Designing a minibinder against a DUF6984 protein

The site on this DUF6984 domain-containing protein from Acinetobacter vivianii posed a mixed chemical problem. Its strands and loops placed hydrophobic side chains beside charged ones, so a binder had to cover greasy surface without leaving charges buried and unpaired.

Target sequence: MKRLLKSGEKDFIFSMLDKINRKDYLSKIFDLVYVNEANDGGMGGLTFFIENNSDFDRSFGEVLVSVEFYDFDKIKVIATLNLDNKNQLYELDIFKVDFSPLSHPLDNSYRIERILD

Starting binder sequence: EEEEEVLEILGEMKEKVDDEFFEALLEYFKRMAEDRGPKSVYYKLKENREALIEYWEEEKRRR

The predicted pose of the binder on its target:
């Protein structure tokens, strides 16, 4: 279901981009306000819509940044920000390693522990 | 090529984890393939493979 990116989600993405000194992508996120929630079992993954209806031609291109944090139940979570084949913001993948839902909405209450290669 | 790499990673995981966890893993990636297309299995598996293996190795030590 298409919806606006929430302020907490934007803040968390900003923190991810800050870790790699790519805050310049923040303006692209503002311009691409709409997302779909991933059917990931409530982990919090998102698909980004861009300024036009070219979604059917979009595919995964590359990882921009991947980070590790822990949910409040102490289970490891990997957040990965992906770019599409045209180097535009594609997906925020949220993967909780036990496949359970994220216990709280994604925001800066979660502390990024480290950047992953 | 991508299919071969997926099978190699899944085979590795199958040998390291128990059947119940592997079934949960397969169900997750089946859902991702239906939601985001079959290529999503490849890149998501690559993105998260180390974390999955590490988690399960810790779980095995607790048992």
């Amino acid at each position: 279901m298409k919806r606006l990116l929430k302020s907490g989600e934007k803040d968390f993405i900003f923190s991810m981009l800050d870790k790699i000194n790519r805050k310049d992508y923040l303006s692209k996120i503002f311009d691409l306000v709409y997302v779909n929630e991933a059917n990931d079992g409530g982990m919090g993954g998102l698909t980004f819509f861009i300024e036009n209806n070219s979604d059917f031609d979009r595919s995964f291109g590359e990882v921009l940044v991947s980070v590790e944090f822990y949910d409040f139940d102490k289970i490891k979570v990997i957040a990965t920000l992906n770019l599409d084949n045209k180097n535009q913001l594609y997906e925020l993948d949220i993967f909780k390693v036990d496949f359970s839902p994220l216990s709280h909405p994604l925001d800066n209450s979660y502390r990024i522990e480290r950047i992953l290669d | 090529e991508e299919e071969e790499e997926v099978l190699e990673i899944l085979g590795e995981m199958k040998e390291k984890v128990d059947d119940e966890f592997f079934e949960a893993l397969l169900e997750y990636f089946k859902r991702m393939a239906e939601d985001r297309g079959p290529k999503s299995v490849y890149y998501k598996l690559k993105e998260n493979r180390e974390a999955l293996i590490e988690y399960w190795e810790e779980e095995k030590r607790r048992r």

All structures and binding outcomes here were computational predictions, and none was measured.

The starting binder had 63 residues in three helices. From helix 2, F21, A24, L25 and Y28 gathered around target F99, joined by L52 from helix 3. Elsewhere on helix 3, K44 paired with target E91 and D93, and E54 with target K76. Each candidate was made from the best design so far, the incumbent.

Candidate 1. R31Q+E47V+L52A+Y55H, placed in the incumbent, shifted predicted binding very unfavorably. Binder L52 had touched target F95 and F99, whereas alanine reached only F95. V47 lacked the glutamate's hydrogen bond to target N82, H55 lost target D98, and Q31 only grazed target N39. The interface thinned in several places, so no single change could be blamed.

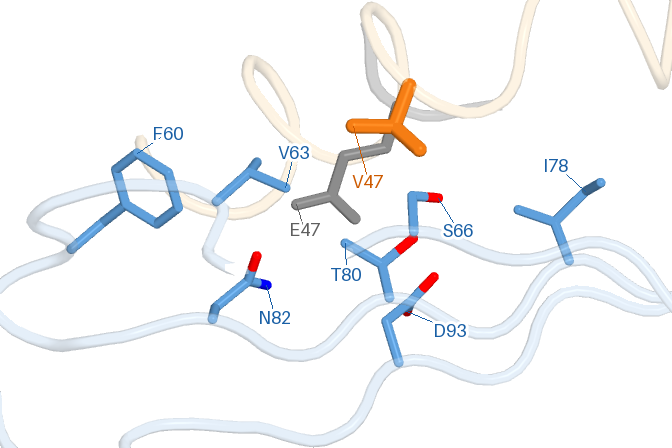
E47V near target V63, T80, N82 and D93, with the old side chain gray, the new one orange and target residues blue. Each close-up shows one of several predicted models, with close polar atoms joined by dashes; the text follows the consensus of the predictions, so the two can differ.

Candidate 2. S40Y+E47R amounted to a predicted downgrade in binding. Binder S40 had made no steady contact, while tyrosine hydrogen-bonded to target E91 and D93. Arginine replaced a like-charge approach to target D93 with a salt bridge. However, binder D35 lost target N39 and binder R36 lost target T47, which may have outweighed the attractive local chemistry.

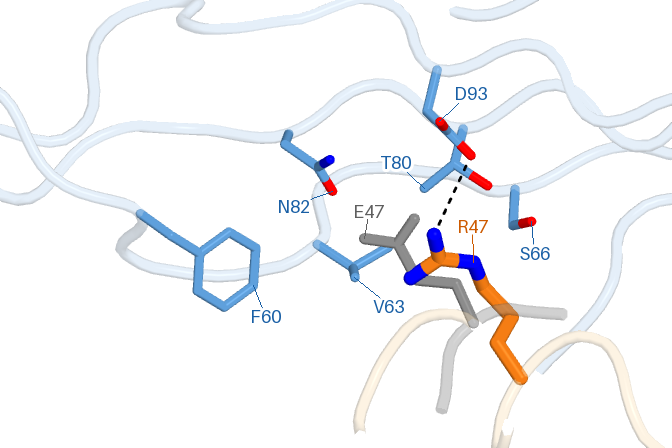
E47R beside target T80, N82 and D93.

Candidate 3. Next to the incumbent, the F21Y+S40Y variant was predicted to bind worse. Binder Y21 stayed against target F99 and added a hydrogen bond to the backbone of target V97, while Y40 again bonded to target E91 and D93. The cost may have lain at the end of helix 2, which lost contacts with target N39 and D40.

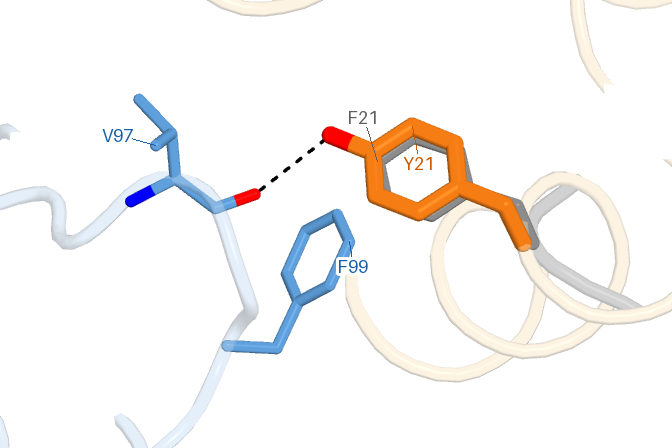
F21Y with target V97 and F99.

Candidate 4. Introducing L25A+L52I shifted predicted binding sharply for the worse. Both binder leucines had rested on target F99, and L52 also on target F95. The variant could not be placed reliably on the target, leaving no new contacts to interpret. Shortening one side chain while rebranching the other plausibly disrupted their hydrophobic cluster.

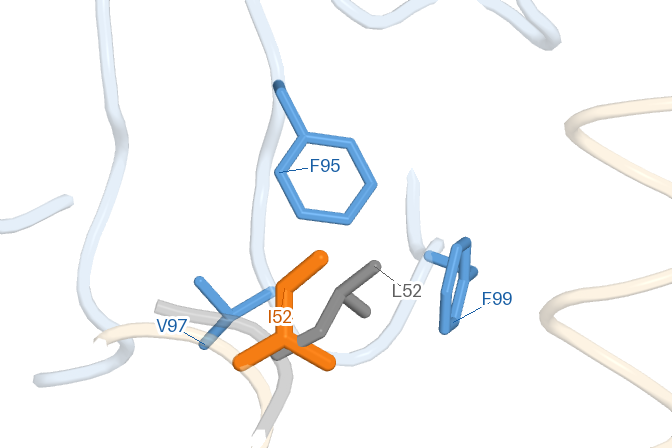
L52I with target F95, V97 and F99.

Candidate 5. V6I+R36Q+E47R was an upgrade to modelled binding, and all three changes were carried forward. Binder E47 had sat near the like charge of target D93; arginine instead touched target S66 and hydrogen-bonded to the backbone of target D117. Q36 gave up a salt bridge to target E91, and position 6 remained outside the interface. Relieving repulsion may have helped, although candidate 2 showed that E47R did not guarantee a gain.

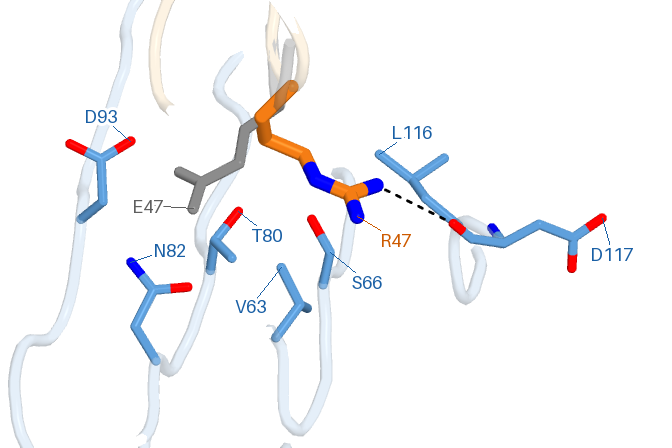
E47R among target S66, T80, D93 and D117.

Candidate 6. Compared with the incumbent, F21R+A24N+A51L+Y55K was expected to bind far worse. Binder F21 and A24 had covered target F99, A51 had met target I78, and Y55 had lain against target V97 and D98. No dependable arrangement emerged for the variant. Putting charged and polar groups into largely hydrophobic contacts was a likely cause.

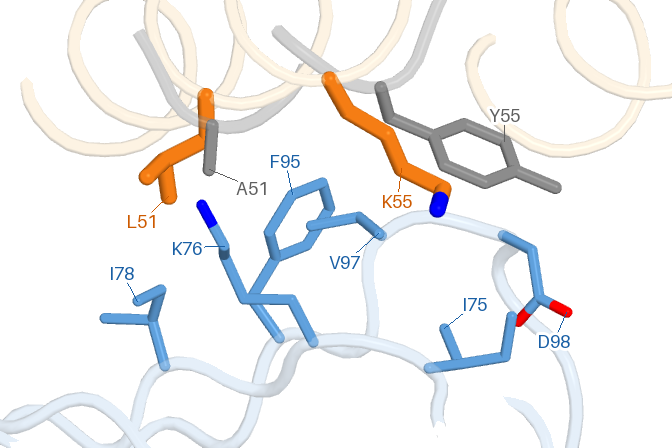
A51L+Y55K near target I78, V97 and D98.

Candidate 7. R31K+D35E moved computed binding in a strongly unfavorable direction. Binder R31 had leaned on target N39 and D40, but lysine merely brushed that loop. E35 still hydrogen-bonded to target N39, though no longer to its backbone, and binder Y43 lost its bond to target E91. Both changes preserved charge, suggesting that length and shape mattered here.

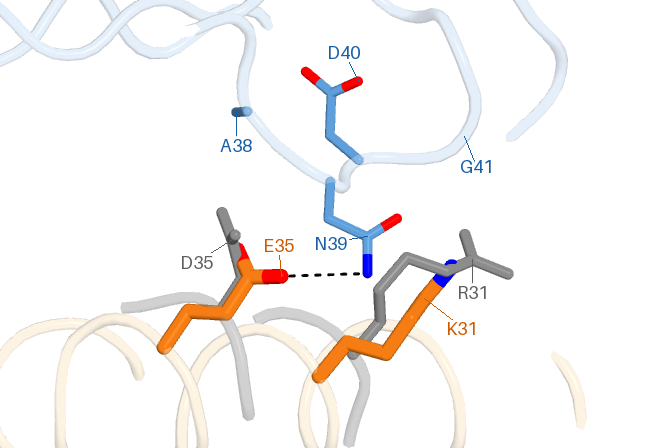
R31K+D35E beside target N39, D40 and G41.

Candidate 8. Y43M+R47K+A51F+Y55E counted as a large downgrade to predicted binding. Binder M43 kept target F60 but lacked the hydroxyl that had bonded to target E91. K47 traded a hydrogen bond to target D117 for one to S66, and F51 stayed on target I78. E55 gained a salt bridge to target K76 but lost target D98 and approached target E68, so repulsion may have offset the new pairing.

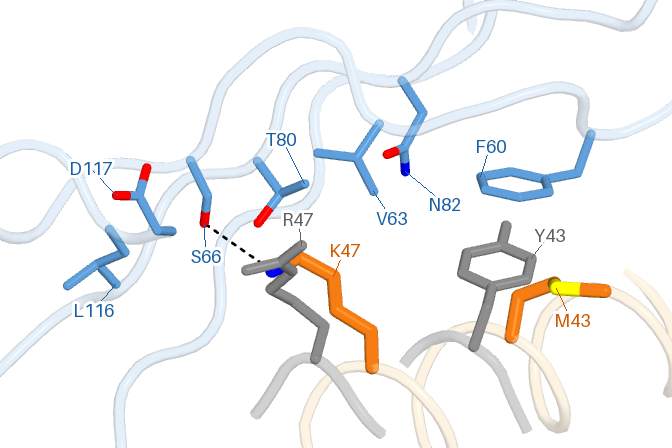
R47K+Y43M with target F60, S66, T80 and D117.

Candidate 9. Against the incumbent, R31K+Y43E was modelled as binding worse. Binder E43 retained target F60 but lost the tyrosine's hydrogen bond to target E91. K31 held target N39 without reaching D40, and binder D35 let go of N39. As in candidate 7, a looser hold on this target loop accompanied R31K, though neither candidate isolated that change.

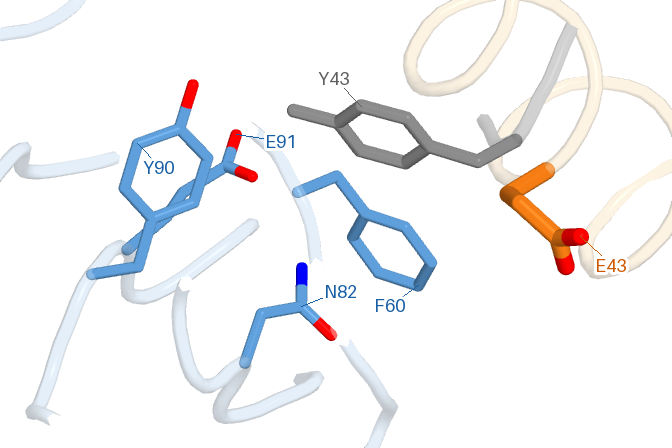
Y43E near target F60, Y90 and E91.

Candidate 10. E15K+L25I, placed in the incumbent, shifted predicted binding favorably, and both changes were kept. Binder I25 lay against target F99 just as leucine had, and position 15 made no steady contact before or after. Contacts with target D40 and I78 were lost elsewhere, so the contacts did not explain the gain.

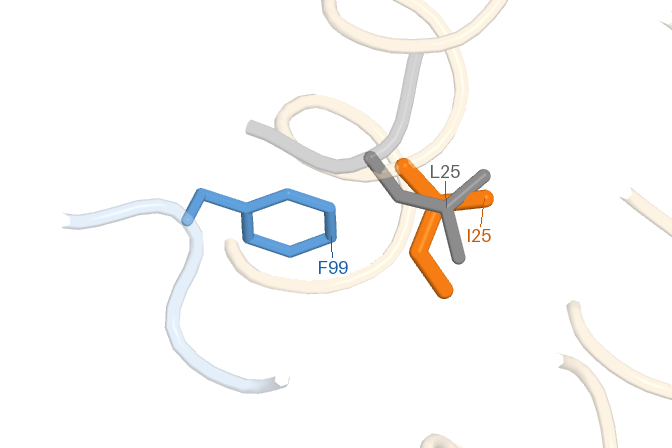
L25I beside target F99.

Candidate 11. S40Y+A51G registered as an upgrade to computed binding and became the incumbent. Unlike serine, binder Y40 covered target F60 and E91 and hydrogen-bonded to E91. Neighboring K39 gained target F60 and the backbone of G61, while helix 2 released contacts with target N39, D40 and M43. G51, like the alanine before it, only skimmed the target. Since S40Y had appeared in two losing candidates, its value probably depended on glycine or on the changes already adopted.

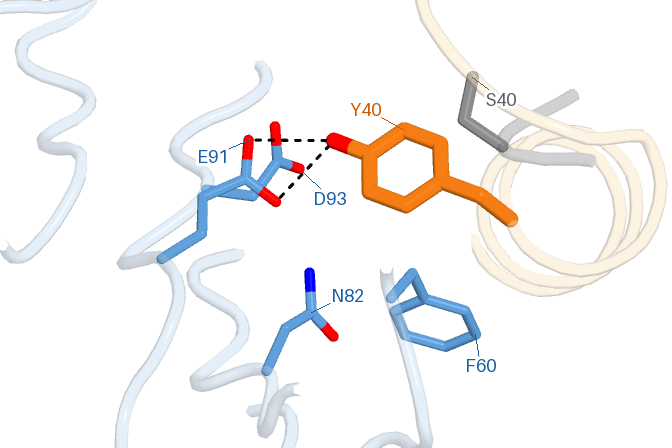
S40Y with target F60, E91 and D93, the old binder laid onto the new pose.

Candidate 12. Next to the incumbent, F21Y+A24M+Y43E was predicted to bind about equally well, and it was not adopted. Binder M24 settled against target F99, which alanine had hardly reached. Y21 exchanged its contact with F99 for a hydrogen bond to the backbone of target V97, and E43 kept target V63 but lost F60. Gains and losses may have cancelled.

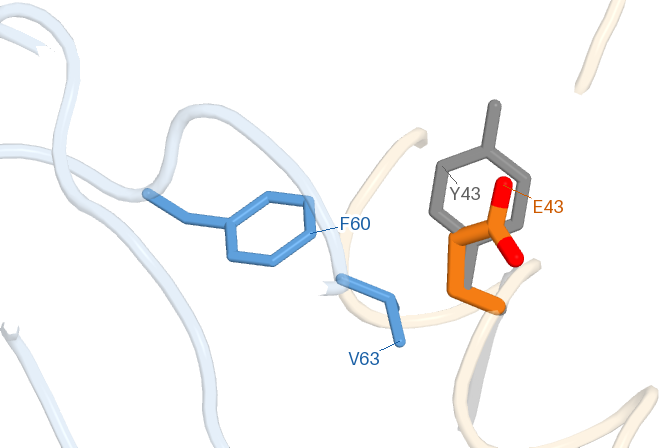
Y43E with target F60 and V63.

Candidate 13. Adding Q36Y+K44Q+E54D shifted modelled binding very unfavorably. Binder K44 had lain across target F95 and formed a salt bridge with target D93; glutamine offered only a hydrogen bond to D93. The shorter D54 lost the salt bridge to target K76, and position 36 remained marginal. Removing these charge pairs from helix 3 was the likeliest explanation.

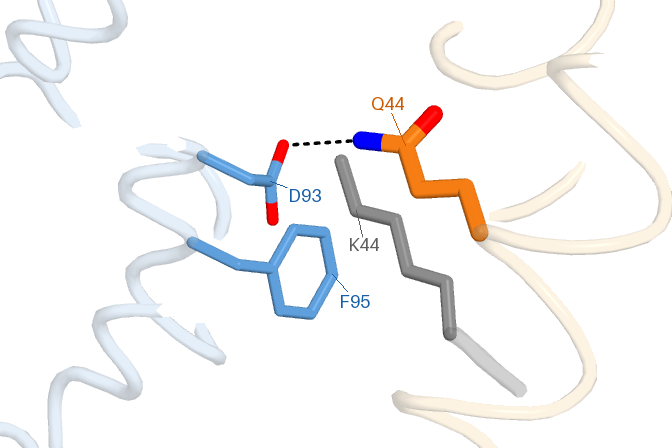
K44Q beside target D93 and F95.

Candidate 14. Y28Q+Q36E+E50D+E54K was a severe downgrade to expected binding. Binder Y28 had spanned target F95 and F99, while E50 and E54 had paired with target R114 and K76. The variant's position on the target was too uncertain to interpret. Losing the aromatic ring and putting a positive charge opposite target K76 were both plausible causes.

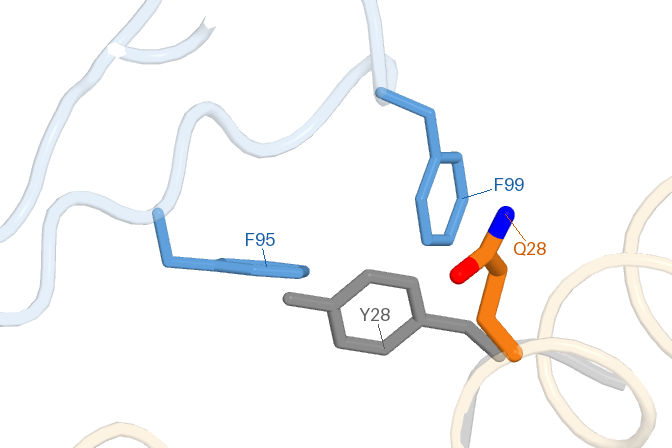
Y28Q with target F95 and F99, the variant laid onto the earlier design's pose.

Candidate 15. Relative to the incumbent, E1S+M13L+A24M+Y43E was predicted to bind better, and it took over. Binder M24 again made fuller contact with target F99, and this time E43 kept both target F60 and V63. Positions 1 and 13 stayed off the interface. Retaining binder F21 may have distinguished this result from candidate 12, but indirect effects of S1 and L13 could not be excluded.

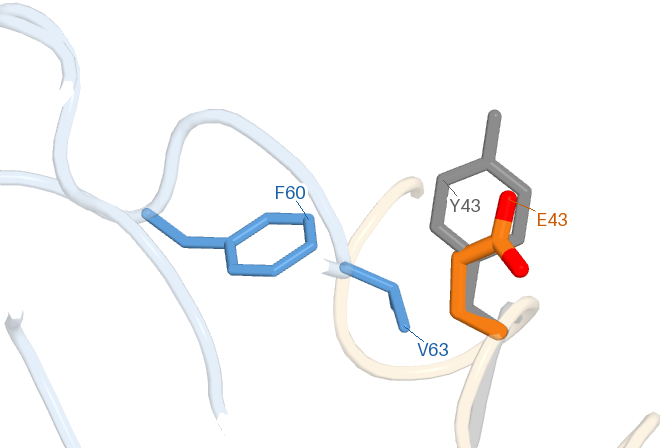
Y43E alongside target F60 and V63.

Candidate 16. M24Y+G51L pushed computed binding steeply downward. Binder Y24 met target F99 as methionine had, and L51 reached target I78, which glycine had not. However, binder R47 lost a salt bridge it had by then formed with target D93, E43 lost target V63, and L52 lost target V97. The added bulk may have nudged helix 3 out of place.

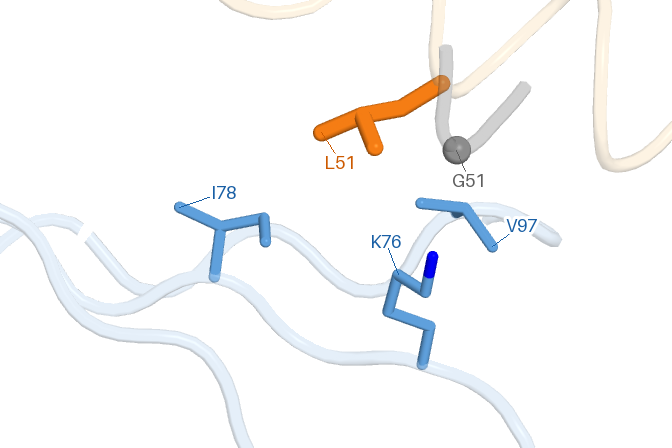
G51L among target K76, I78 and V97.

Candidate 17. M24V+Y28M+E43F+Y55Q came out as a downgrade to predicted binding. Binder V24, M28 and F43 kept their predecessors' partners, but Q55 no longer reached target I75, and binder I25 slipped from target F99. The smaller side chains probably covered this hydrophobic patch less completely.

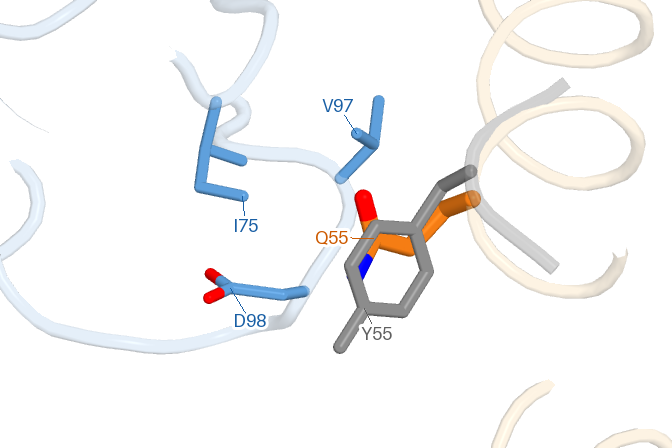
Y55Q near target I75, V97 and D98.

Candidate 18. Beside the incumbent, K39P+Y40N was expected to bind far worse. Binder P39 lost the lysine's hydrogen bond to the backbone of target G61 and most of its contact with target F60. N40 still touched F60 and bonded to target E91, but no longer lay against E91 as the ring had. The hydrogen bond that survived was apparently not enough to secure this end of helix 3.

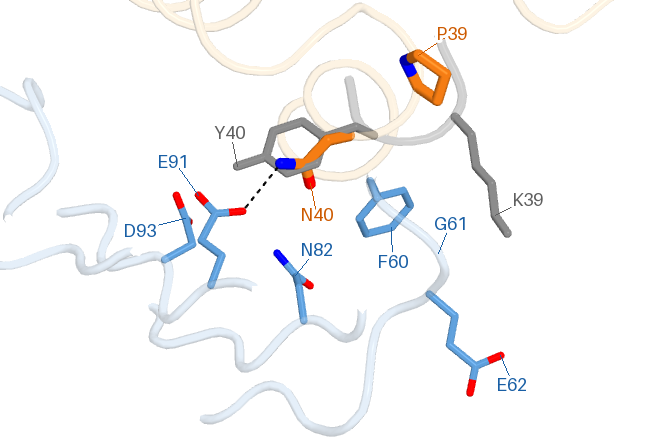
Y40N+K39P with target F60, G61 and E91.

The best design overall was candidate 15, predicted to bind far better than the start. It carried E1S+V6I+M13L+E15K+A24M+L25I+R36Q+S40Y+Y43E+E47R+A51G.

Final binder sequence: SEEEEILEILGELKKKVDDEFFEMILEYFKRMAEDQGPKYVYEKLKRNREGLIEYWEEEKRRR

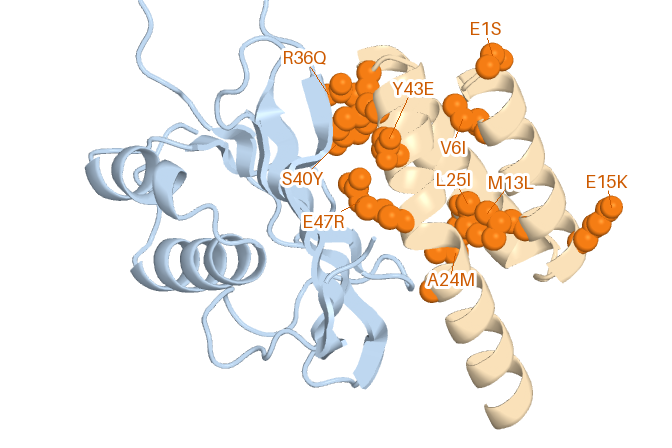
The whole final complex, with the target pale blue, the binder pale orange and side chains that differ from the start as orange spheres.

Because changes always came in groups, the preferences of individual positions remained inferences. The predictions favored a hydrophobic cradle for target F99, built from binder F21, M24, I25, Y28 and L52, with the last two also covering target F95. Aromatic Y55 extended that surface over target I75, V97 and D98.

Along helix 3, they favored long side chains of complementary charge: binder K44 and R47 for target D93, and binder E54 for target K76. Binder K39 and Y40 combined packing on target F60 with hydrogen bonds to target G61 and E91. Binder position 43 accepted tyrosine or glutamate depending on its company, while position 51 fared best when small.

The predictions disfavored candidates that stripped down the cradle or made it polar, broke the salt bridges at binder 44 and 54, put bulk at 51, or replaced 39 and 40 with proline and asparagine. A new hydrogen bond or contact was a poor guide to predicted binding unless weighed against what the rest of the interface gave up.